The surface covered on small ribosomal subunit protein uS8 from Phytoplasma is made largely of loops, with contributions from neighbouring helices and strands. It offers a binder a mixture of charged side chains, exposed backbone groups and nonpolar patches. The binder here is a nanobody (VHH), which meets this surface with its three CDR loops and part of its framework.

Target sequence: MNVNPIADLLTRIRNANIMYYEKVLVPSSKLKINILEVLKKEGFIKDFRLDKKLKNILIQLKYDLTKKRAITGLKRVSKYVTIAKIPRVLNGLGIALISTSKGILTDYQALSQGVGGQVLAYIW

Starting nanobody sequence: QLQLVESGGGLVQAGGSMRLSCAASGSISGYRFGWHRQAPGKQRELVAAIRWGVPRYDDSVKGRFTISRDNTKNTVYLQMNSLKVEDTAVYYCARLSFVRPFSSYWGQGTQVTVSS

Predicted structure:
Amino acid sequence: MNVNPIADLLTRIRNANIMYYEKVLVPSSKLKINILEVLKKEGFIKDFRLDKKLKNILIQLKYDLTKKRAITGLKRVSKYVTIAKIPRVLNGLGIALISTSKGILTDYQALSQGVGGQVLAYIW
Amino acid sequence: QLQLVESGGGLVQAGGSMRLSCAASGSISGYRFGWHRQAPGKQRELVAAIRWGVPRYDDSVKGRFTISRDNTKNTVYLQMNSLKVEDTAVYYCARLSFVRPFSSYWGQGTQVTVSS
């Protein structure tokens, strides 16, 4: 049963982020891996590793020496947008994760590649 | 209230270089910053952003512009090389506000004019 794997991922990250945990364990899925690749590239997480034996992903969260969080907030969204309606999060300082025909993209990647899709989350 | 003050703009010949500075009235450690620009008659557009040392750039400036930060001076920089007339715009610095989600602080802007 995988009706809302994104909601589960975001909730586990949010809870760990609030508590300043260094690592978060989540059940593996291809969708989660694709999302985490984007989050890592965008600097929201430090890293993640797959454990194929246990079918888990170990996510390494990111904090600075002054206890500021790399992820300030995240909000699950589920709405379809055309290219013209792709949202801007904090005037481009945050991102929207968008599921498109070309994969999981950020708002600016989707604009650059000329595709719309389903907004999955805002992250800032 | 946080204040952001841009400086370093002015007139420069095409092909030249210029460095913009954004001085913050408080610590910049752990915050996110971006440079936007607005050409006459156009919408403000993101040029470069830096999140915890991870830079990203608009395609029109990639390879020519570099965003960086100096936490000890509470300053964010935009190094602009190989400038083109198309880079002419008012450049704005912005920071994510932690007081209210989705809020950003903006500076007053600095004019960059690139002549041929």

All structures and effects on binding described here are computed predictions, and none is an experimental observation. Residues are numbered sequentially along each chain, without an antibody numbering scheme. Each mutant is made from, and compared with, the parent sequence, meaning the best design up to that point.

The first mutant changes arginine 32 to methionine in CDR1. The arginine hydrogen-bonds to the target's Thr72 and to the backbone of Ala70. Predicted binding is weaker, and the mutant cannot be placed reliably on the target. Methionine is long and flexible but cannot donate a hydrogen bond, which suggests that the polar tip matters here.

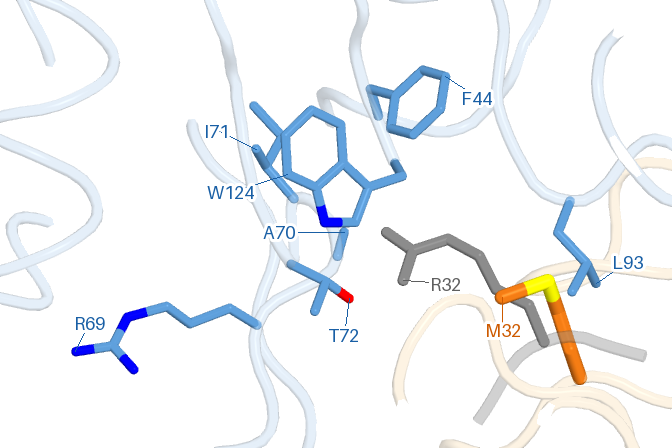
Arginine 32 to methionine near target Ala70, Thr72 and Trp124, with the old side chain in gray, the new one in orange and target residues in blue. These views use one predicted model apiece and draw its polar contacts as dashes; the discussion ignores those that don't recur across predictions.

The next mutant combines phenylalanine 33 to tyrosine, arginine 51 to lysine and serine 104 to histidine. The binder's Arg51 forms a salt bridge with target Glu42, hydrogen-bonds to its backbone and rests against Phe44. The phenylalanine grazes target Leu93, and the serine grazes Leu90, Asn91 and Leu93. The combination is disfavored by the calculation. No dependable model of the complex emerges, and the loss cannot be assigned to any one replacement.

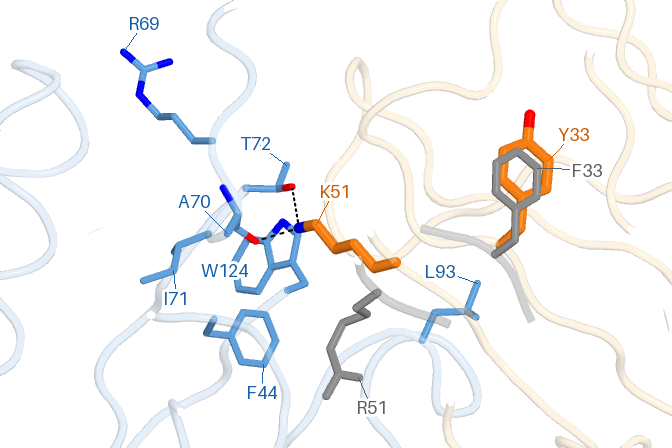
Arginine 51 to lysine and phenylalanine 33 to tyrosine, with target Phe44, Thr72 and Leu93.

Serine 104 to leucine, in CDR3, alters only the small polar residue at the edge of target Leu90, Asn91 and Leu93. Predicted binding is far stronger, and this mutant becomes the parent sequence. The leucine lies snugly against those same residues, probably burying nonpolar surface that serine is too short to cover. Contacts shift elsewhere too: the binder's Tyr57 gains a backbone hydrogen bond to target Tyr108, its Phe98 meets target Lys68, and its Phe102 moves from target Leu90 to Thr72.

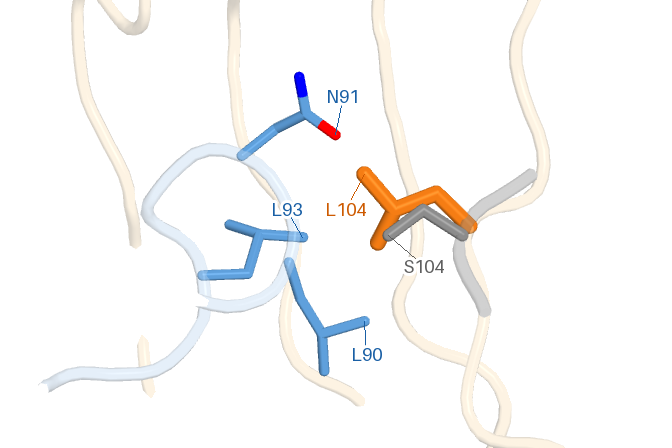
Serine 104 to leucine beside target Leu90, Asn91 and Leu93.

One position earlier, serine 103 to leucine replaces a residue in marginal contact with target Leu90. The mutant ranks about the same and is not kept. This leucine finds no lasting partner, so added nonpolar bulk seems useful only where it meets the target. Some polar contacts elsewhere disappear, including the salt bridge from binder Arg56 to target Glu42, without an evident penalty.

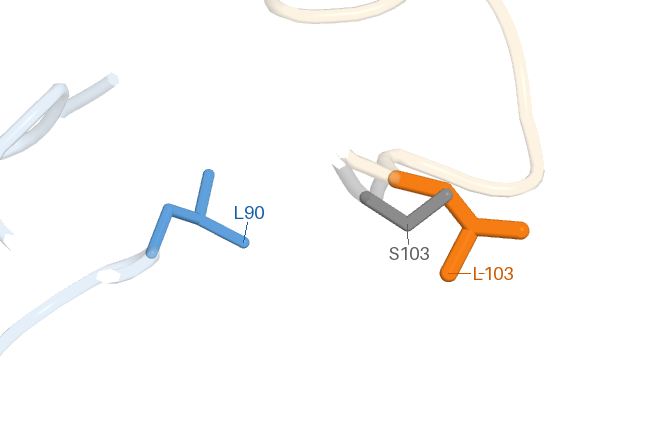
Serine 103 to leucine, with target Leu90.

Glycine 30 to alanine, serine 97 to threonine and phenylalanine 102 to threonine come together. On the target, the glycine skims Asp64 and Lys68, the serine skims Thr72, and the phenylalanine lies against Thr72 and Trp124. The mutant ranks worse. Its Ala30 meets target Lys68, its Thr97 has no steady partner, and its Thr102 contacts target Leu90 and Trp124, hydrogen-bonding to the latter. The binder's Leu96 loses touch with that tryptophan, so poorer nonpolar coverage is one possible cause.

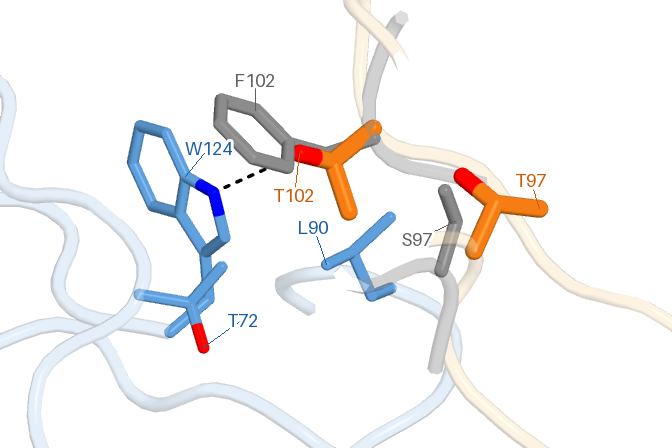
Phenylalanine 102 to threonine and serine 97 to threonine, with target Thr72, Leu90 and Trp124.

Another mutant joins arginine 56 to serine, alanine 94 to glycine and phenylalanine 102 to valine. The arginine, in CDR2, forms a salt bridge with target Glu42 and a hydrogen bond to the backbone of Gly92. The alanine just reaches target Leu93, while the phenylalanine covers Thr72 and Trp124. The set is predicted to be severely damaging, and the binding geometry becomes uncertain. Loss of the arginine's polar contacts is a plausible cause, though this mutant does not isolate it.

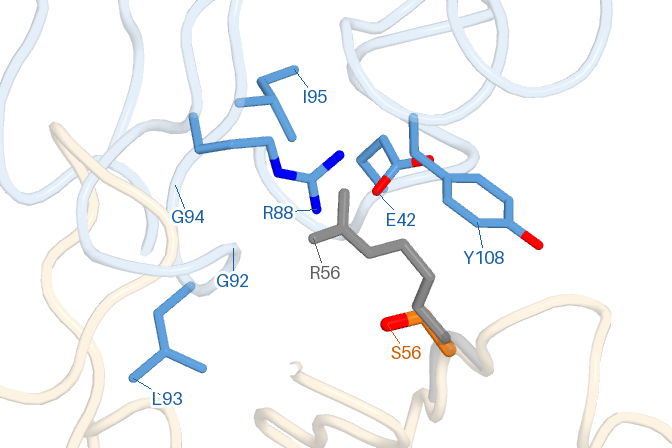
Arginine 56 to serine, overlaid on the parent's pose, with target Glu42, Gly92 and Tyr108.

Phenylalanine 102 to alanine, made alone, removes the ring that lies on target Thr72 and Trp124. The replacement is predicted to be tolerated, with no gain, and the parent sequence stands. Alanine still contacts target Trp124 and also reaches Leu90. The aromatic ring therefore appears dispensable, and its absence alone is unlikely to explain the two preceding results.

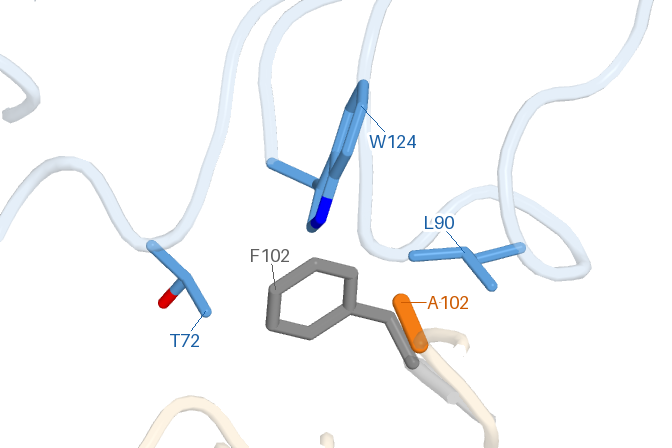
Phenylalanine 102 to alanine among target Thr72, Leu90 and Trp124.

In CDR2, valine 54 to proline changes a residue that sits against target Glu42 and Gly43. The mutant is favored by the calculation and becomes the parent sequence. Proline itself only brushes target Lys41 and Glu42, but the binder's Trp52 gains a backbone hydrogen bond to target Lys62, while its Arg51 lets go of target Phe44 and the Glu42 backbone. Since proline restricts backbone rotation, the benefit may come from the shape of the loop.

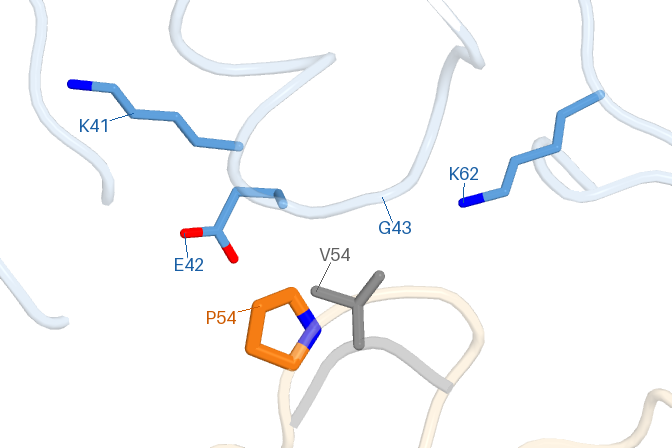
Valine 54 to proline, with target Lys41, Glu42, Gly43 and Lys62.

Arginine 100 to proline affects a CDR3 residue with no persistent contact to the target. Predicted binding is essentially unchanged, and the arginine stays. The proline is equally detached, consistent with a position outside the working interface.

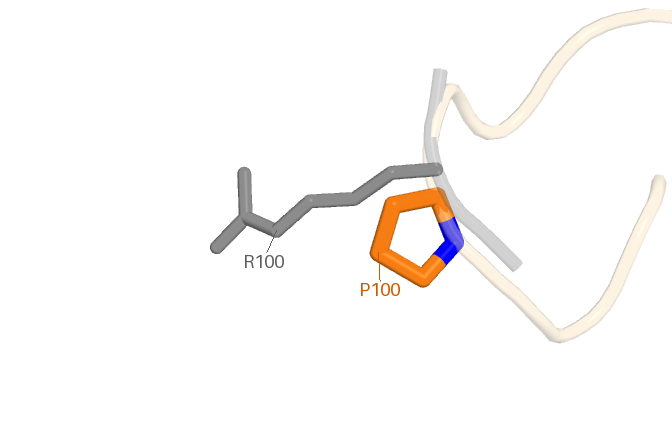
Arginine 100 to proline, with no target residue near enough to be drawn.

Glycine 53 to aspartate adds a charged side chain where CDR2 passes lightly over target Glu42 and Gly43. This mutant ranks worse. The aspartate makes only glancing contact with target Lys62. The binder's Arg51 loses its salt bridge, its Trp52 loses the backbone hydrogen bond, and its Arg32 trades target Thr72 for Phe44 and Leu93. The loop may need glycine's conformational freedom, or an acid may sit poorly near target Glu42.

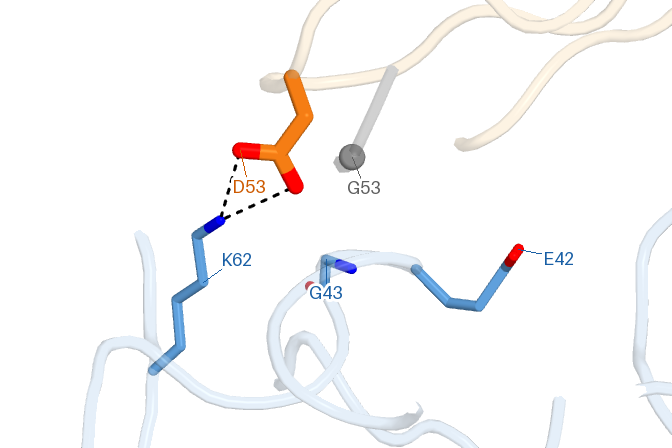
Glycine 53 to aspartate near target Glu42, Gly43 and Lys62.

Tryptophan 52 to tyrosine exchanges one aromatic residue for another. The tryptophan spreads across target Lys62, Tyr63, Asp64, Lys68, Arg69 and Ala70, besides making its backbone hydrogen bond. Predicted binding is far weaker. Tyrosine keeps contact with target Lys62, Asp64 and Ala70 and hydrogen-bonds to the aspartate, but gives up the rest. A new polar bond apparently cannot make up for the broad face of the indole.

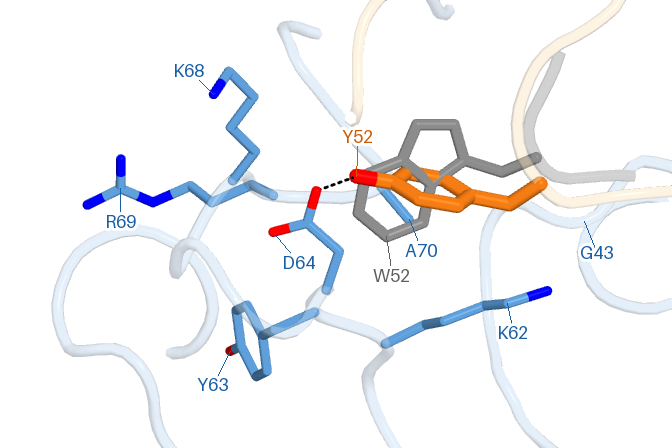
Tryptophan 52 to tyrosine, with target Lys62, Tyr63, Asp64, Lys68, Arg69 and Ala70.

Arginine 32 to lysine, arginine 51 to glutamate and phenylalanine 98 to leucine are made together. In the parent sequence, Arg32 hydrogen-bonds to target Thr72 and the Ala70 backbone, Arg51 pairs with target Glu42, and Phe98 rests on target Lys68 and Thr72. The combination is predicted to be advantageous, and all three replacements are carried forward.

The new lysine preserves the hydrogen bonds of the arginine it replaces and adds one to the backbone of target Trp124. The glutamate forfeits the salt bridge and merely grazes target Leu93, and the leucine stays on Lys68. Elsewhere, the binder's His36 and Arg56 gain contacts with target Leu93, and its Leu96 with target Thr72. No single replacement can take the credit, but the salt bridge from position 51 appears expendable in this setting.

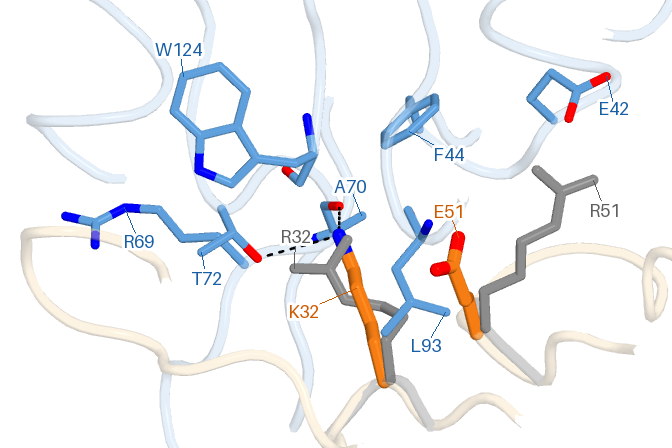
Arginine 32 to lysine and arginine 51 to glutamate, with target Glu42, Ala70, Thr72, Leu93 and Trp124.

The following mutant carries tryptophan 52 to serine, arginine 56 to tyrosine and leucine 96 to isoleucine. The tryptophan covers the target loop between Lys62 and Ala70. The arginine engages target Glu42, Tyr108 and the backbone of Gly92 and Leu93, and the leucine lies on Thr72, Leu90 and Trp124. The mutant ranks far worse and yields no trustworthy bound arrangement. Several well-connected positions change at once, so their effects cannot be separated.

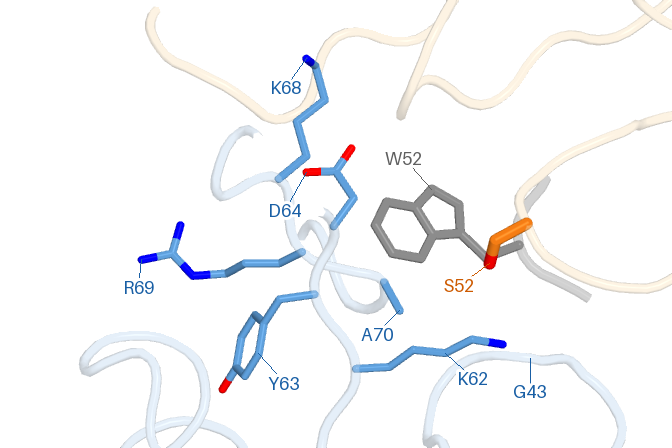
Tryptophan 52 to serine, overlaid on the parent's pose, with target Lys62, Tyr63, Asp64 and Arg69.

Tryptophan 52 to glycine removes the side chain from that same target loop, with no other replacement. It is strongly disfavored by the calculation. The backbone hydrogen bond to target Lys62 survives, but the packing along the loop vanishes, and the binder's Lys32 loses its bond to target Thr72. The value of this position thus seems to lie chiefly in its side chain.

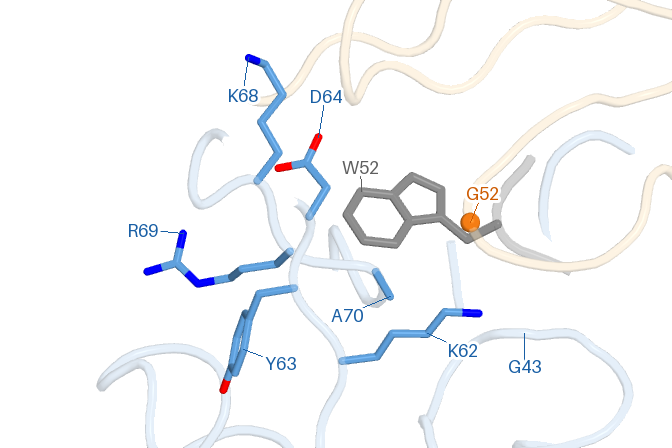
Tryptophan 52 to glycine beside target Lys62, Tyr63, Lys68 and Ala70.

Tryptophan 52 to tyrosine then recurs in the current parent sequence, where the indole has the same target neighbours as before. Once again, predicted binding is much weaker. This time tyrosine retains the backbone bond to target Lys62, contacts Lys62, Asp64, Arg69 and Ala70, and hydrogen-bonds to the Lys68 backbone, though it misses Tyr63. So large a loss with so much preserved suggests that the size and shape of the ring system matter.

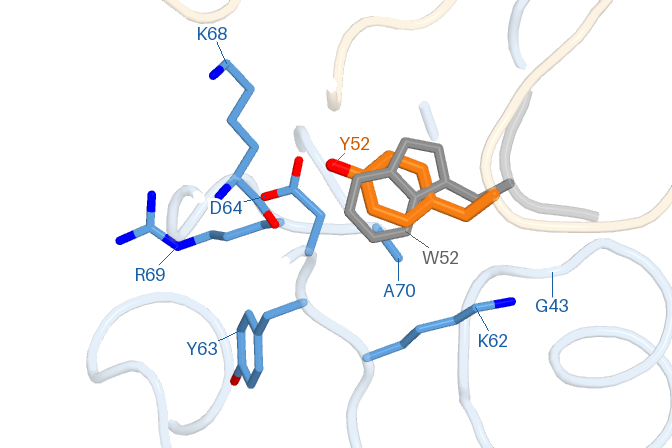
Tryptophan 52 to tyrosine, with target Lys62, Tyr63, Asp64, Lys68 and Arg69.

Arginine 56 to aspartate reverses the charge of the residue that pairs with target Glu42, hydrogen-bonds to the Gly92 and Leu93 backbone and leans on Tyr108. The replacement is predicted to be highly damaging, and no well-defined complex results. Aspartate is short, cannot donate hydrogen bonds to backbone carbonyls, and would probably be repelled by the target's glutamate.

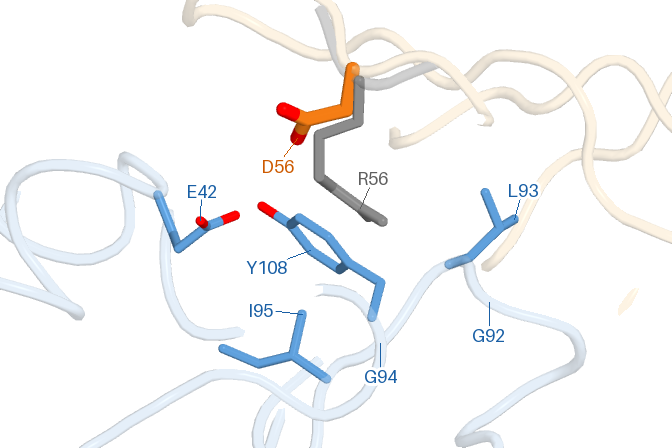
Arginine 56 to aspartate, overlaid on the parent's pose, with target Glu42, Gly92, Leu93 and Tyr108.

Arginine 56 to methionine presents a long, neutral side chain to those same target partners. The mutant ranks far worse. Methionine keeps the contact with target Tyr108 but makes none of the polar bonds, and the link from binder Lys32 to target Thr72 is also lost. Length and nonpolar contact appear insufficient without the charged, hydrogen-bonding guanidinium group.

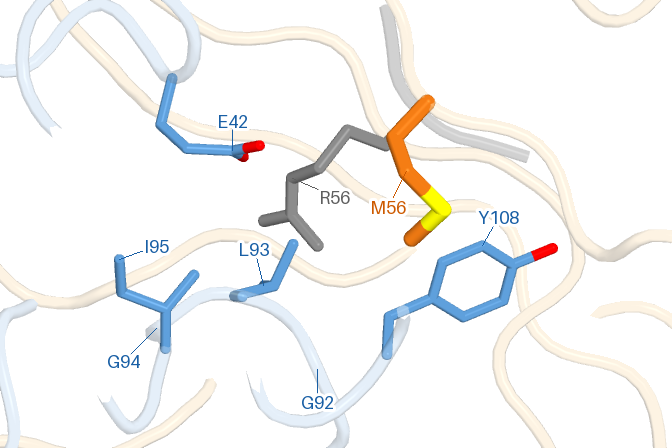
Arginine 56 to methionine among target Glu42, Gly92, Leu93 and Tyr108.

Glycine 30 to serine, lysine 32 to tyrosine and serine 103 to alanine form another combination. The glycine skims target Asp64 and Lys68, the lysine hydrogen-bonds to Thr72 and the backbone of Ala70 and Trp124, and the serine has no regular partner. Predicted binding is far weaker, and the nanobody's placement is unresolved. A bulky ring in the lysine's polar site is a likely cause, in keeping with the earlier methionine mutant there, although the other replacements may contribute.

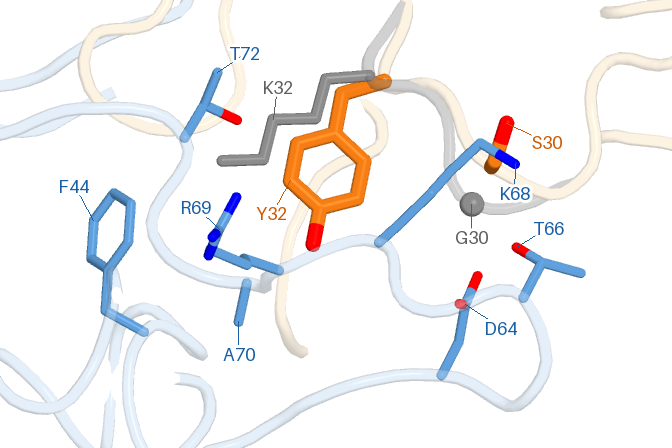
Lysine 32 to tyrosine and glycine 30 to serine, overlaid on the parent's pose, with target Asp64, Lys68, Ala70 and Thr72.

Leucine 104 to valine shortens the side chain lying on target Leu90, Asn91 and Leu93. The mutant ranks about level with the parent sequence, which is retained. Valine loses target Asn91 but still meets Leu90 and Leu93, suggesting that covering these leucines is the main contribution of the position.

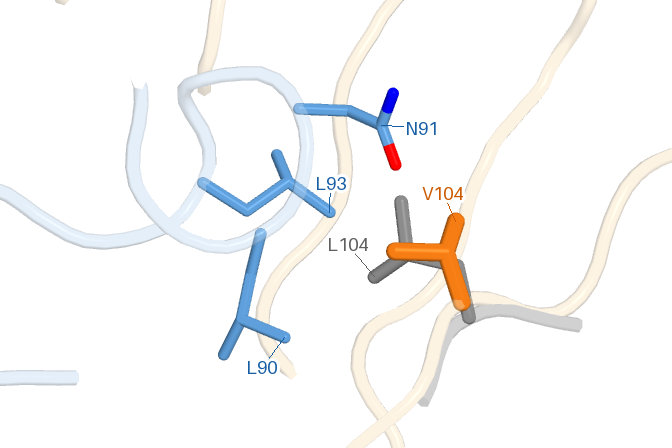
Leucine 104 to valine beside target Leu90, Asn91 and Leu93.

The best design overall carries arginine 32 to lysine, arginine 51 to glutamate, valine 54 to proline, phenylalanine 98 to leucine and serine 104 to leucine. It ranks far better than the starting nanobody, and its interface is modelled with confidence.

Final nanobody sequence: QLQLVESGGGLVQAGGSMRLSCAASGSISGYKFGWHRQAPGKQRELVAAIEWGPPRYDDSVKGRFTISRDNTKNTVYLQMNSLKVEDTAVYYCARLSLVRPFSLYWGQGTQVTVSS

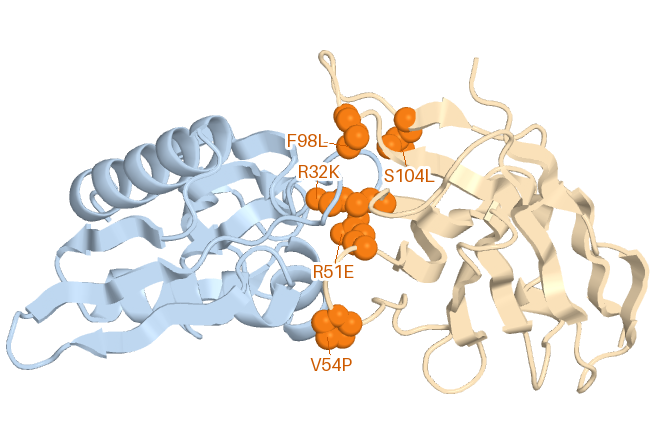
The whole final complex, with the target in pale blue, the binder in pale orange and the side chains that differ from the start as orange spheres.

Against this surface, the predictions favor a binder built around four positions. Tryptophan at 52 supplies a broad aromatic face for the target loop between Lys62 and Ala70. Arginine at 56 brings positive charge to target Glu42 and hydrogen-bond donors to the backbone of Gly92 and Leu93. Lysine or arginine at 32 reaches target Thr72 and nearby backbone groups. An aliphatic residue at 104, leucine or valine, covers target Leu90 and Leu93.

Around these, the calculation prefers glycine at binder position 53 and proline at 54, and it favors glutamate at 51 and leucine at 98 as a set with lysine at 32. There is some latitude in CDR3, where proline at 100, alanine at 102 and leucine at 103 each make little predicted difference. The predictions argue against a smaller side chain at 52, even an aromatic one, a neutral or acidic residue at 56, an uncharged residue at 32, aspartate at 53, and a small polar residue such as serine at 104.